# Designing a minibinder for a Burkholderiales solute receptor

The target is an extra-cytoplasmic solute receptor from Burkholderiales.

Target sequence: MAKADPDGGTLLLSYTSHAINPALFDKKPFDPIKDFTPISLIATSPLLLVSRPDLGANNVRELIALAKSRPGKLSIAVAGLGSANHLAGEMFKQEARIDLVSVPYKGASPAIADVVAGQADLLLGNVATVQPLLRAGKVKGLGVSSLKRLPAFPQIAPIADVVPNFDYSSWYGLLGPAGMSADVVAQLEKAVRAAVASPAMRKRLAGEGLMPVGNDAAQFTQFLQGEIARWAKVVAVTGARMS

Starting binder sequence: ERQRVQVGNLRIEVIDRGNVTTILFSFPDEDGEEREYFVIAARFDDDGNVRARIEPFTVPEDELDERLDEVADRL

The two are predicted to dock like this:
């Protein structure tokens, strides 16, 4: 994708790993900004910190108190090593100064199943993944990784209320090859904005816990720069690296 | 050439065929026989200019390629 012809023949669907991977690996195969033309951020989704339904904590403040009274006794399921969910979870442990045992799983389904069954205590997961179980009462919502509450779950407070500046999301964006003309980029960003702004699309995205964005290329570039810097700091602080 | 990501019931795809690139967002309907598509189709000419069209439609998945051809013909 980074090597594609700049006349616009190949577009890239990009997500949060585009901003994470430069920090995770010692050798960078490409520059995440300079080797591409940002077009538009399509949508974002915050993460939800959920617990087994009978955990003795109903919010982040109570969870932190519980974890401090029982260091090394609570577990947090990890569905994807090196993912935004994993790294945000490591940052939560470090910033809240709590000792949670990370338990790796081979995917979101087995991780969630163990939380529902009480074999794992916590999961920091994508809204689309956890919300059906949250609505069914099979997991308990403790916190959201955005600075503002989700409209669909107004009772779940931001983790940032207790852990300052805790702001992490999954996102999906559109990139092109480096050197696309401003006119082409403007037409594509306008098309993305119109698509995600339609009432039918907004309704379907909301049903999946996704927030439509559809911004312009300058805004998406600024977002990417912020994400790259944020995840580089997370990797440095947590010591997570992959060779 | 085709890129795909699945987010819950949402499927996001980028299909690159010749000088036409299609960005698709789709969701299954209630009984799963059809999918609701929100499509951005973009034709790039030899000078690097683009014409783009947004077109929603609902079709069974096995009719998607035919519908995408119709959308491209209107570019």

All structures here are computed, as is every verdict on whether an edit strengthens, weakens or maintains binding; nothing is measured.

## The middle strands of the binder's sheet

Problem: What does F38L, on the binder's fourth strand, do?

Solution: Computed binding holds steady, and the starting design remains the parent sequence. Phenylalanine rests against the target's helical A200, M201 and R204; leucine keeps M201 and reaches A195. A smaller nonpolar side chain apparently suffices.

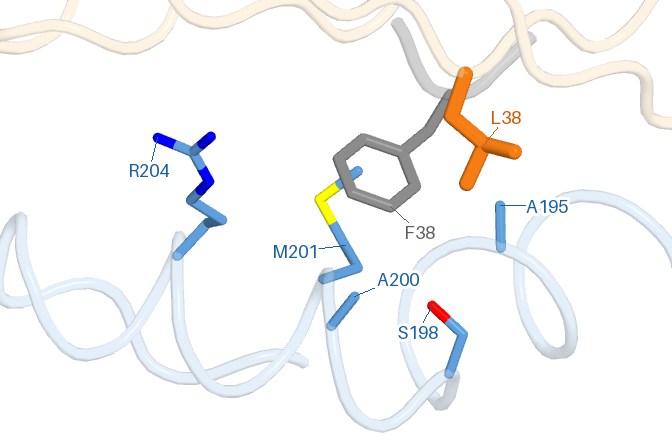
F38L beside target A195, M201 and R204, with the old side chain gray, the new one orange and target residues blue. Here and below, any dashes link polar atoms that lie close in one sampled model; some don't hold up in repeat predictions, and the text doesn't count them.

Problem: How does I23W+F38Y+G48D fare?

Solution: Computed binding goes down sharply. On the third strand, tryptophan extends I23's contact with target L174 to L11 and L188. Y38 loses target R204, and D48 only grazes the surface near target D183. Crowding or charge repulsion might contribute, but the edits are not separated here.

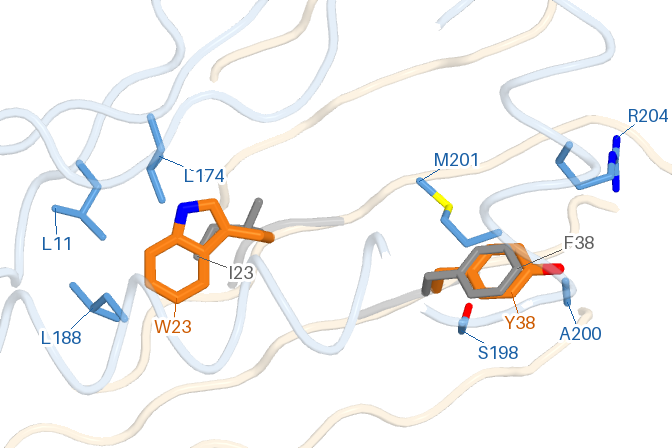
F38Y and I23W with target L11, L174, L188, A200 and M201.

Problem: What follows from V14D, on the second strand?

Solution: Computed binding goes far down. Valine sits against target L11 and L13, which aspartate hardly reaches, and binder Q3 loses its hydrogen bonds to their backbone. A carboxylate probably suits these greasy neighbours poorly.

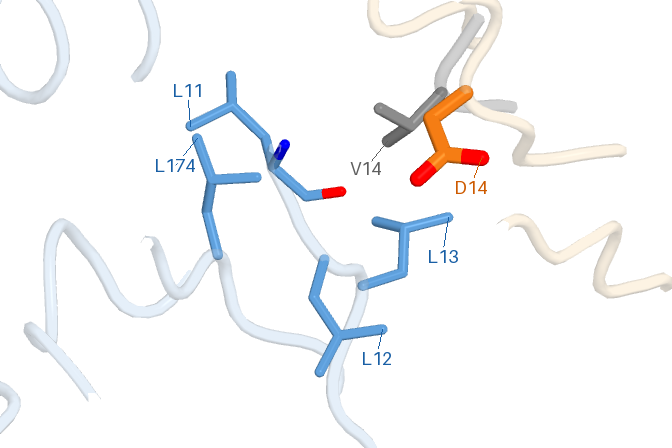
V14D near target L11, L12 and L13.

Problem: And F27D, on the third strand?

Solution: Down goes computed binding, by a wide margin. The ring lies against target M201 and R204, whereas aspartate merely brushes R204. Binder N9 also loses its side-chain hydrogen bond to target E208. An opposite charge near the arginine seems a poor substitute for packing.

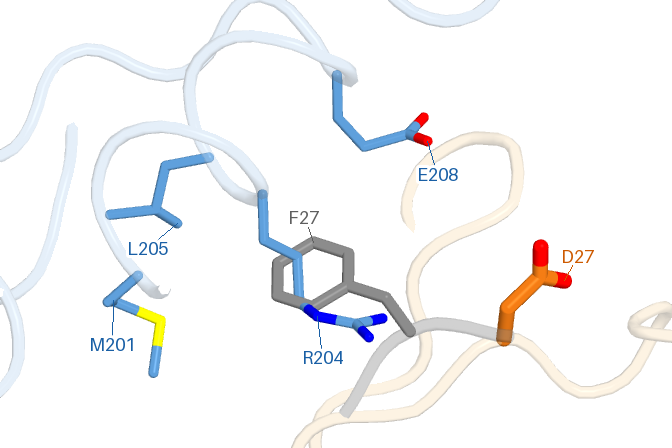
F27D beside target M201 and R204.

Problem: What happens with V14A?

Solution: Computed binding goes down, though less than with aspartate. Alanine retains target L13 but loses L11. Together, the two variants suggest that position 14 needs both nonpolar character and enough bulk.

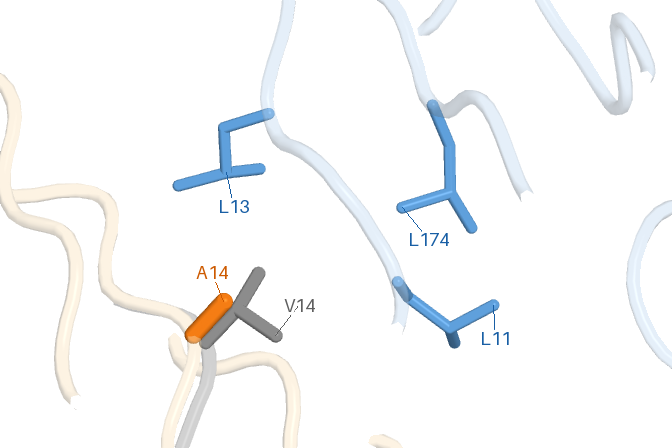
V14A with target L11, L13 and L174.

## Across the sheet and its edges

Problem: What is the effect of Q3I+T21Q+V50I?

Solution: Computed binding goes down. On the first strand, isoleucine gives up Q3's hydrogen bonds to the backbone of target L11 and L13. At the opposite edge, I50 trades target V184 for L188 and loses a backbone hydrogen bond to Q187. Q21 adds hydrogen bonds to the backbone of target G9 and L11, but the losses may outweigh them.

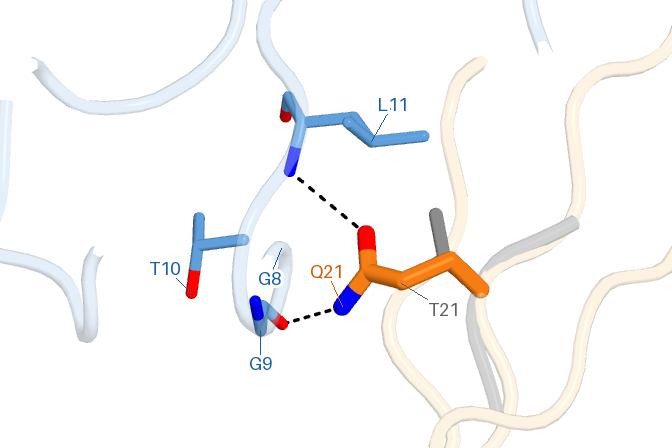
T21Q beside target G9, T10 and L11.

Problem: Where does V7I+F27V+D73E lead?

Solution: Computed binding goes down steeply. I7 keeps valine's partners, target Y172 and L210, and helical position 73 has no lasting contact either way. V27 loses target M201, and binder N9's side chain lets go of E208. The resemblance to F27D makes position 27 the likeliest cause.

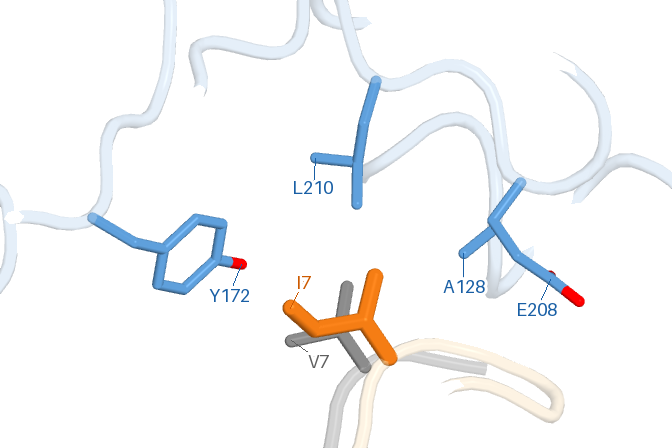
V7I near target Y172 and L210.

Problem: What does F38Y do alone?

Solution: Computed binding goes down. Tyrosine keeps target A200 and M201 but loses R204. Leucine lost R204 without penalty, so the hydroxyl may be the trouble. The larger drop with I23W+F38Y+G48D suggests that at least one of the other two edits also hurts.

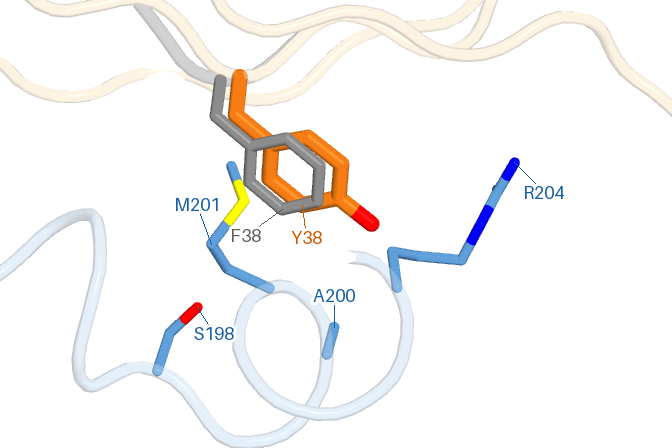
F38Y beside target A200, M201 and R204.

Problem: How does A52I, on the fifth strand, fare?

Solution: Computed binding goes up, and this design becomes the parent sequence. Alanine makes no lasting contact, while isoleucine reaches Q187, L188 and A191 on a target helix. It probably fills vacant, largely nonpolar space, which more than offsets binder V50's lost backbone hydrogen bond to Q187.

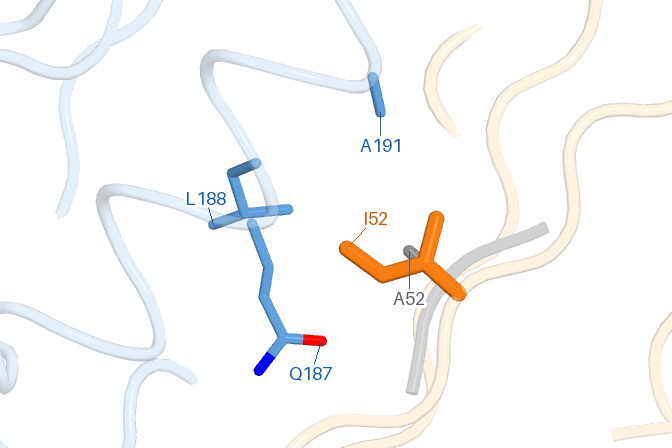
A52I with target Q187, L188 and A191.

## The central strands and the first turn

Problem: With I52 in place, what comes of F27I+E36M+F38G?

Solution: Computed binding goes down. I27 loses target M201 while touching R204 and E208, and G38 scarcely meets M201. M36 replaces a salt bridge to target R204 with packing against A200, M201 and R204. One methionine probably cannot make up for two rings and a charge pair.

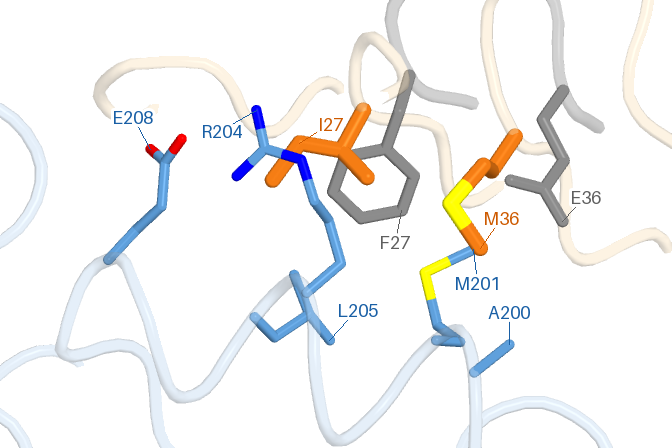
F27I and E36M near target M201, R204 and E208.

Problem: What about Y37R, on the fourth strand?

Solution: Computed binding stays level, and the parent sequence stands. Neither side chain has a lasting target contact. Strand residues alternate faces, so position 37 presumably points away.

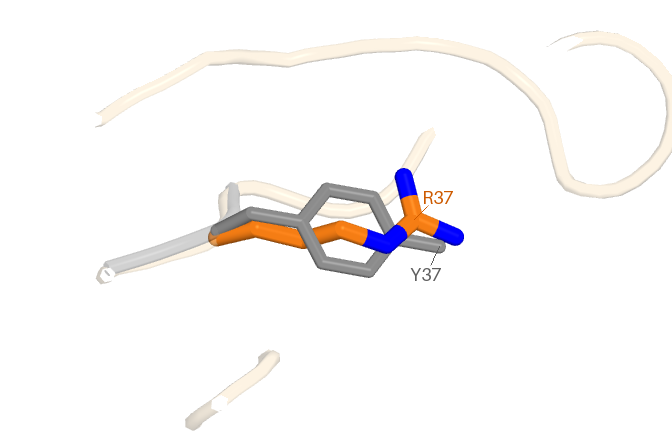
Y37R, with no target residue close enough to draw.

Problem: What does L10E+F25Y+F44Q do?

Solution: Computed binding goes far down, and the binder can no longer be placed reliably. In the parent sequence, L10 touches target L210, F25 touches I42 and M201, and F44 touches G8 and G9. All three become more polar, plausibly weakening hydrophobic packing, but no new contacts can be trusted.

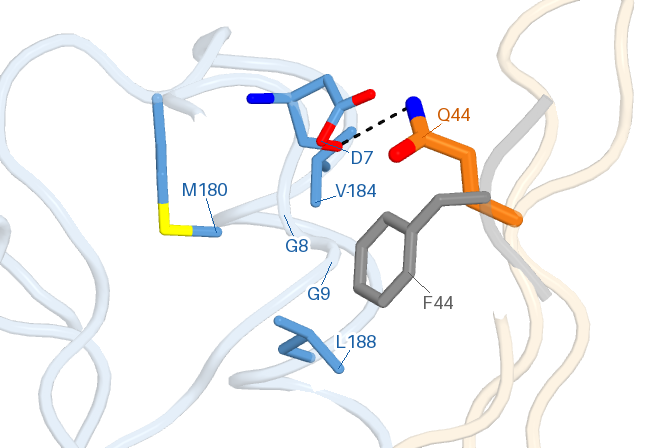
F44Q near target D7, G8 and G9.

Problem: And N9G+L10F+L24V, in the first turn and the next two strands?

Solution: Up goes computed binding, so all three edits join the parent sequence. F10 keeps leucine's contact with target L210 and adds M201 and L205. Binder G9 gives up asparagine's side-chain contacts with target E208 but preserves the backbone hydrogen bond. Position 24 stays off the interface. The ring's broader nonpolar contact is a likely contributor, though no step isolates it.

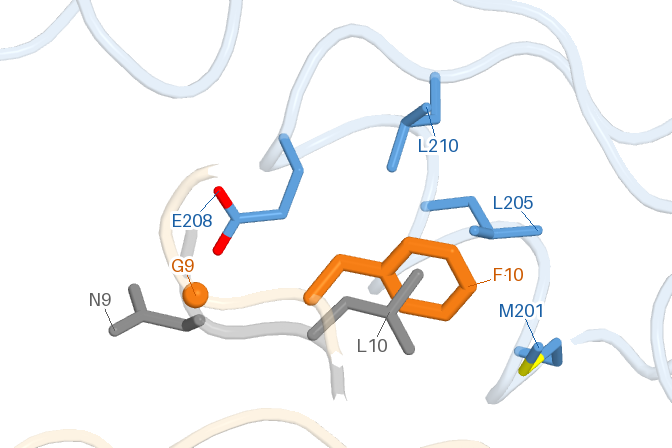
L10F and N9G with target M201, L205, E208 and L210.

Problem: How does F25L+I40N+F44L fare?

Solution: Computed binding goes down heavily. L25 loses target I42. Of I40's partners, target A191, V192 and A195, asparagine keeps only A191. L44 holds target D7 but loses G8 and G9. Thinner packing at all three sites probably adds up.

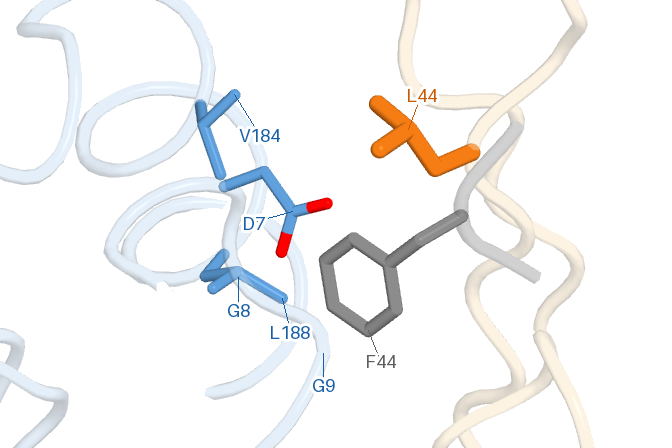
F44L beside target D7, G8 and G9.

Problem: What follows from P28Q+I40K+I52S?

Solution: Computed binding goes down sharply, leaving no dependable model of the complex. In the parent sequence, P28's backbone hydrogen-bonds to target R204, while I40 and I52 cover the helix around target A191. Lysine and serine probably suit that nonpolar patch badly, although the proline edit may also matter.

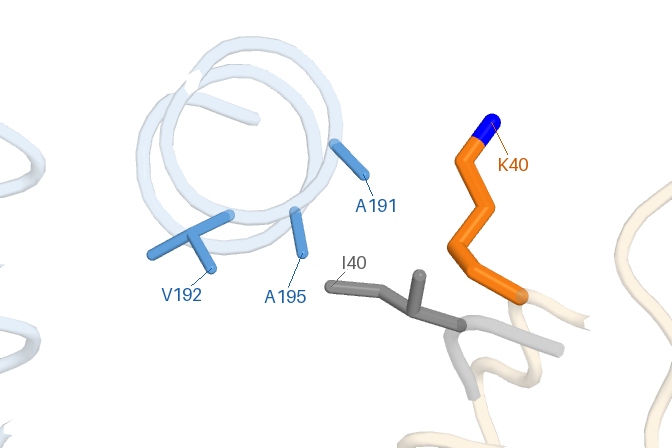
I40K near target A191, V192 and A195.

## The strands facing the target's N-terminal segment

Problem: What does I12F do?

Solution: Computed binding is essentially unchanged, so isoleucine stays. The ring keeps target L13 and Y172 and adds I42 and G173. Binder T21 and F44 meanwhile lose contacts with the target's N-terminal loop, perhaps cancelling the gain.

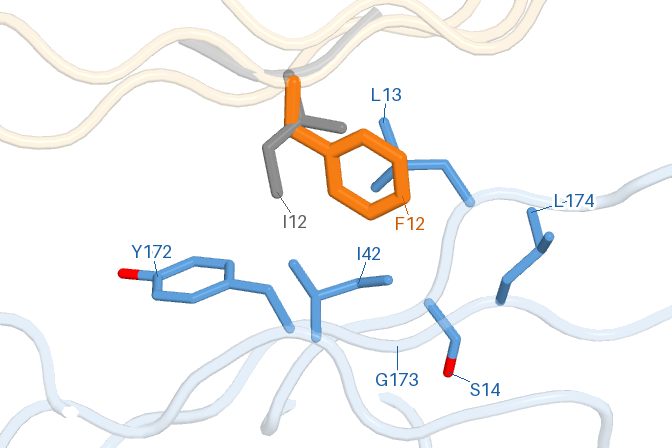
I12F among target L13, I42, Y172 and G173.

Problem: What comes of T21M?

Solution: Computed binding goes down. Threonine hydrogen-bonds to the backbone of target G9 and touches L11; methionine lies along G9, T10 and L11 without that bond. A small polar residue may fit best, since glutamine also appeared in a design predicted to be weaker, albeit with other edits.

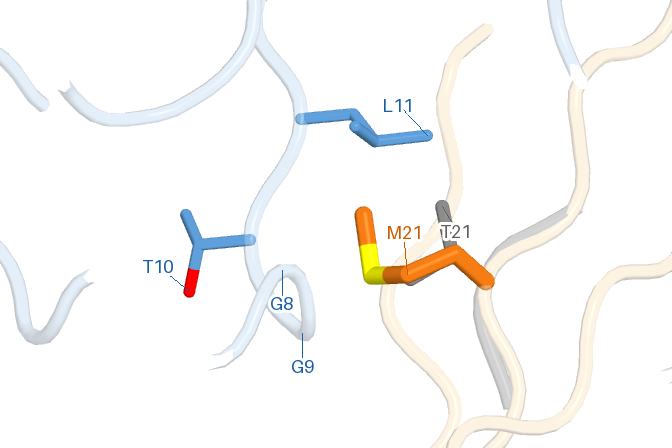
T21M beside target G9, T10 and L11.

Problem: And D16E, on the second strand?

Solution: Computed binding holds about even, and aspartate is retained. In this parent sequence, D16 only skims target G9, T10 and L11, and glutamate likewise skims G9 and T10. Extra length seems to matter little here.

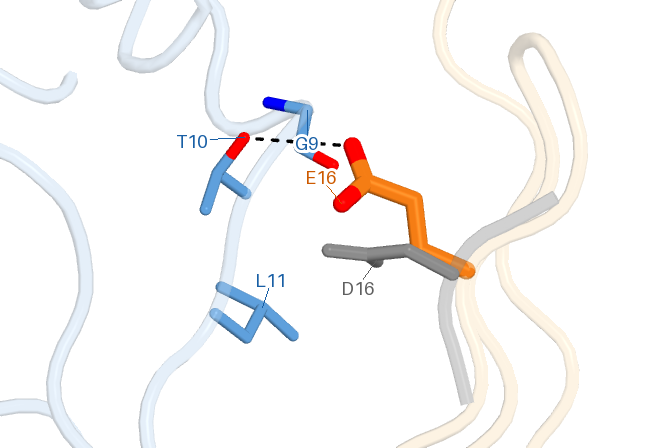
D16E near target G9, T10 and L11.

## What the target wants

The best design carries N9G+L10F+L24V+A52I. Its computed binding is far above that of the start, and its interface is predicted with confidence.

Final binder sequence: ERQRVQVGGFRIEVIDRGNVTTIVFSFPDEDGEEREYFVIAARFDDDGNVRIRIEPFTVPEDELDERLDEVADRL

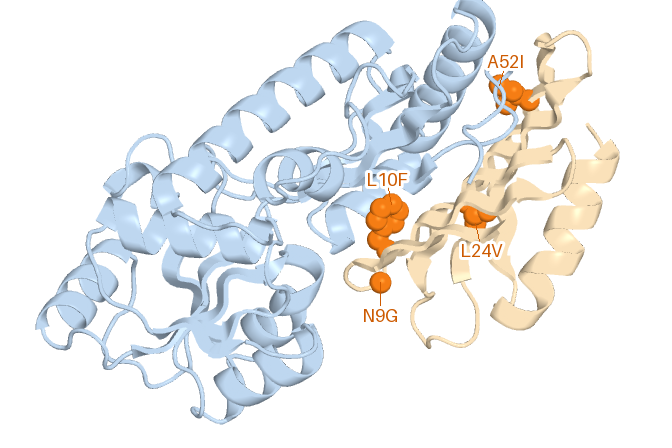
The final complex, with the target pale blue, the binder pale orange and side chains that differ from the start as orange spheres.

The predictions favor a broad nonpolar face on the binder's sheet. Phenylalanines at 10, 25 and 27 surround target M201, joined by phenylalanine or leucine at 38. Isoleucines at 40 and 52 cover the helix around target A191. V14 fits target L11 and L13, and position 12 accepts isoleucine or phenylalanine. Support for F10, F25 and I40 comes only from combined edits.

Around this face, the favored design keeps polar contacts: Q3 and T21 with the target's N-terminal backbone, the backbone at 9 with target E208, and E36 and the P28 backbone with target R204. Positions 16 and 37 tolerate the edits tried.

The predictions argue against aspartate or smaller side chains at 14 and 27, tyrosine at 38, methionine at 21 and, less certainly, polar residues at 10, 25, 40, 44 and 52. They most clearly favor filling unused nonpolar space, as isoleucine does at 52.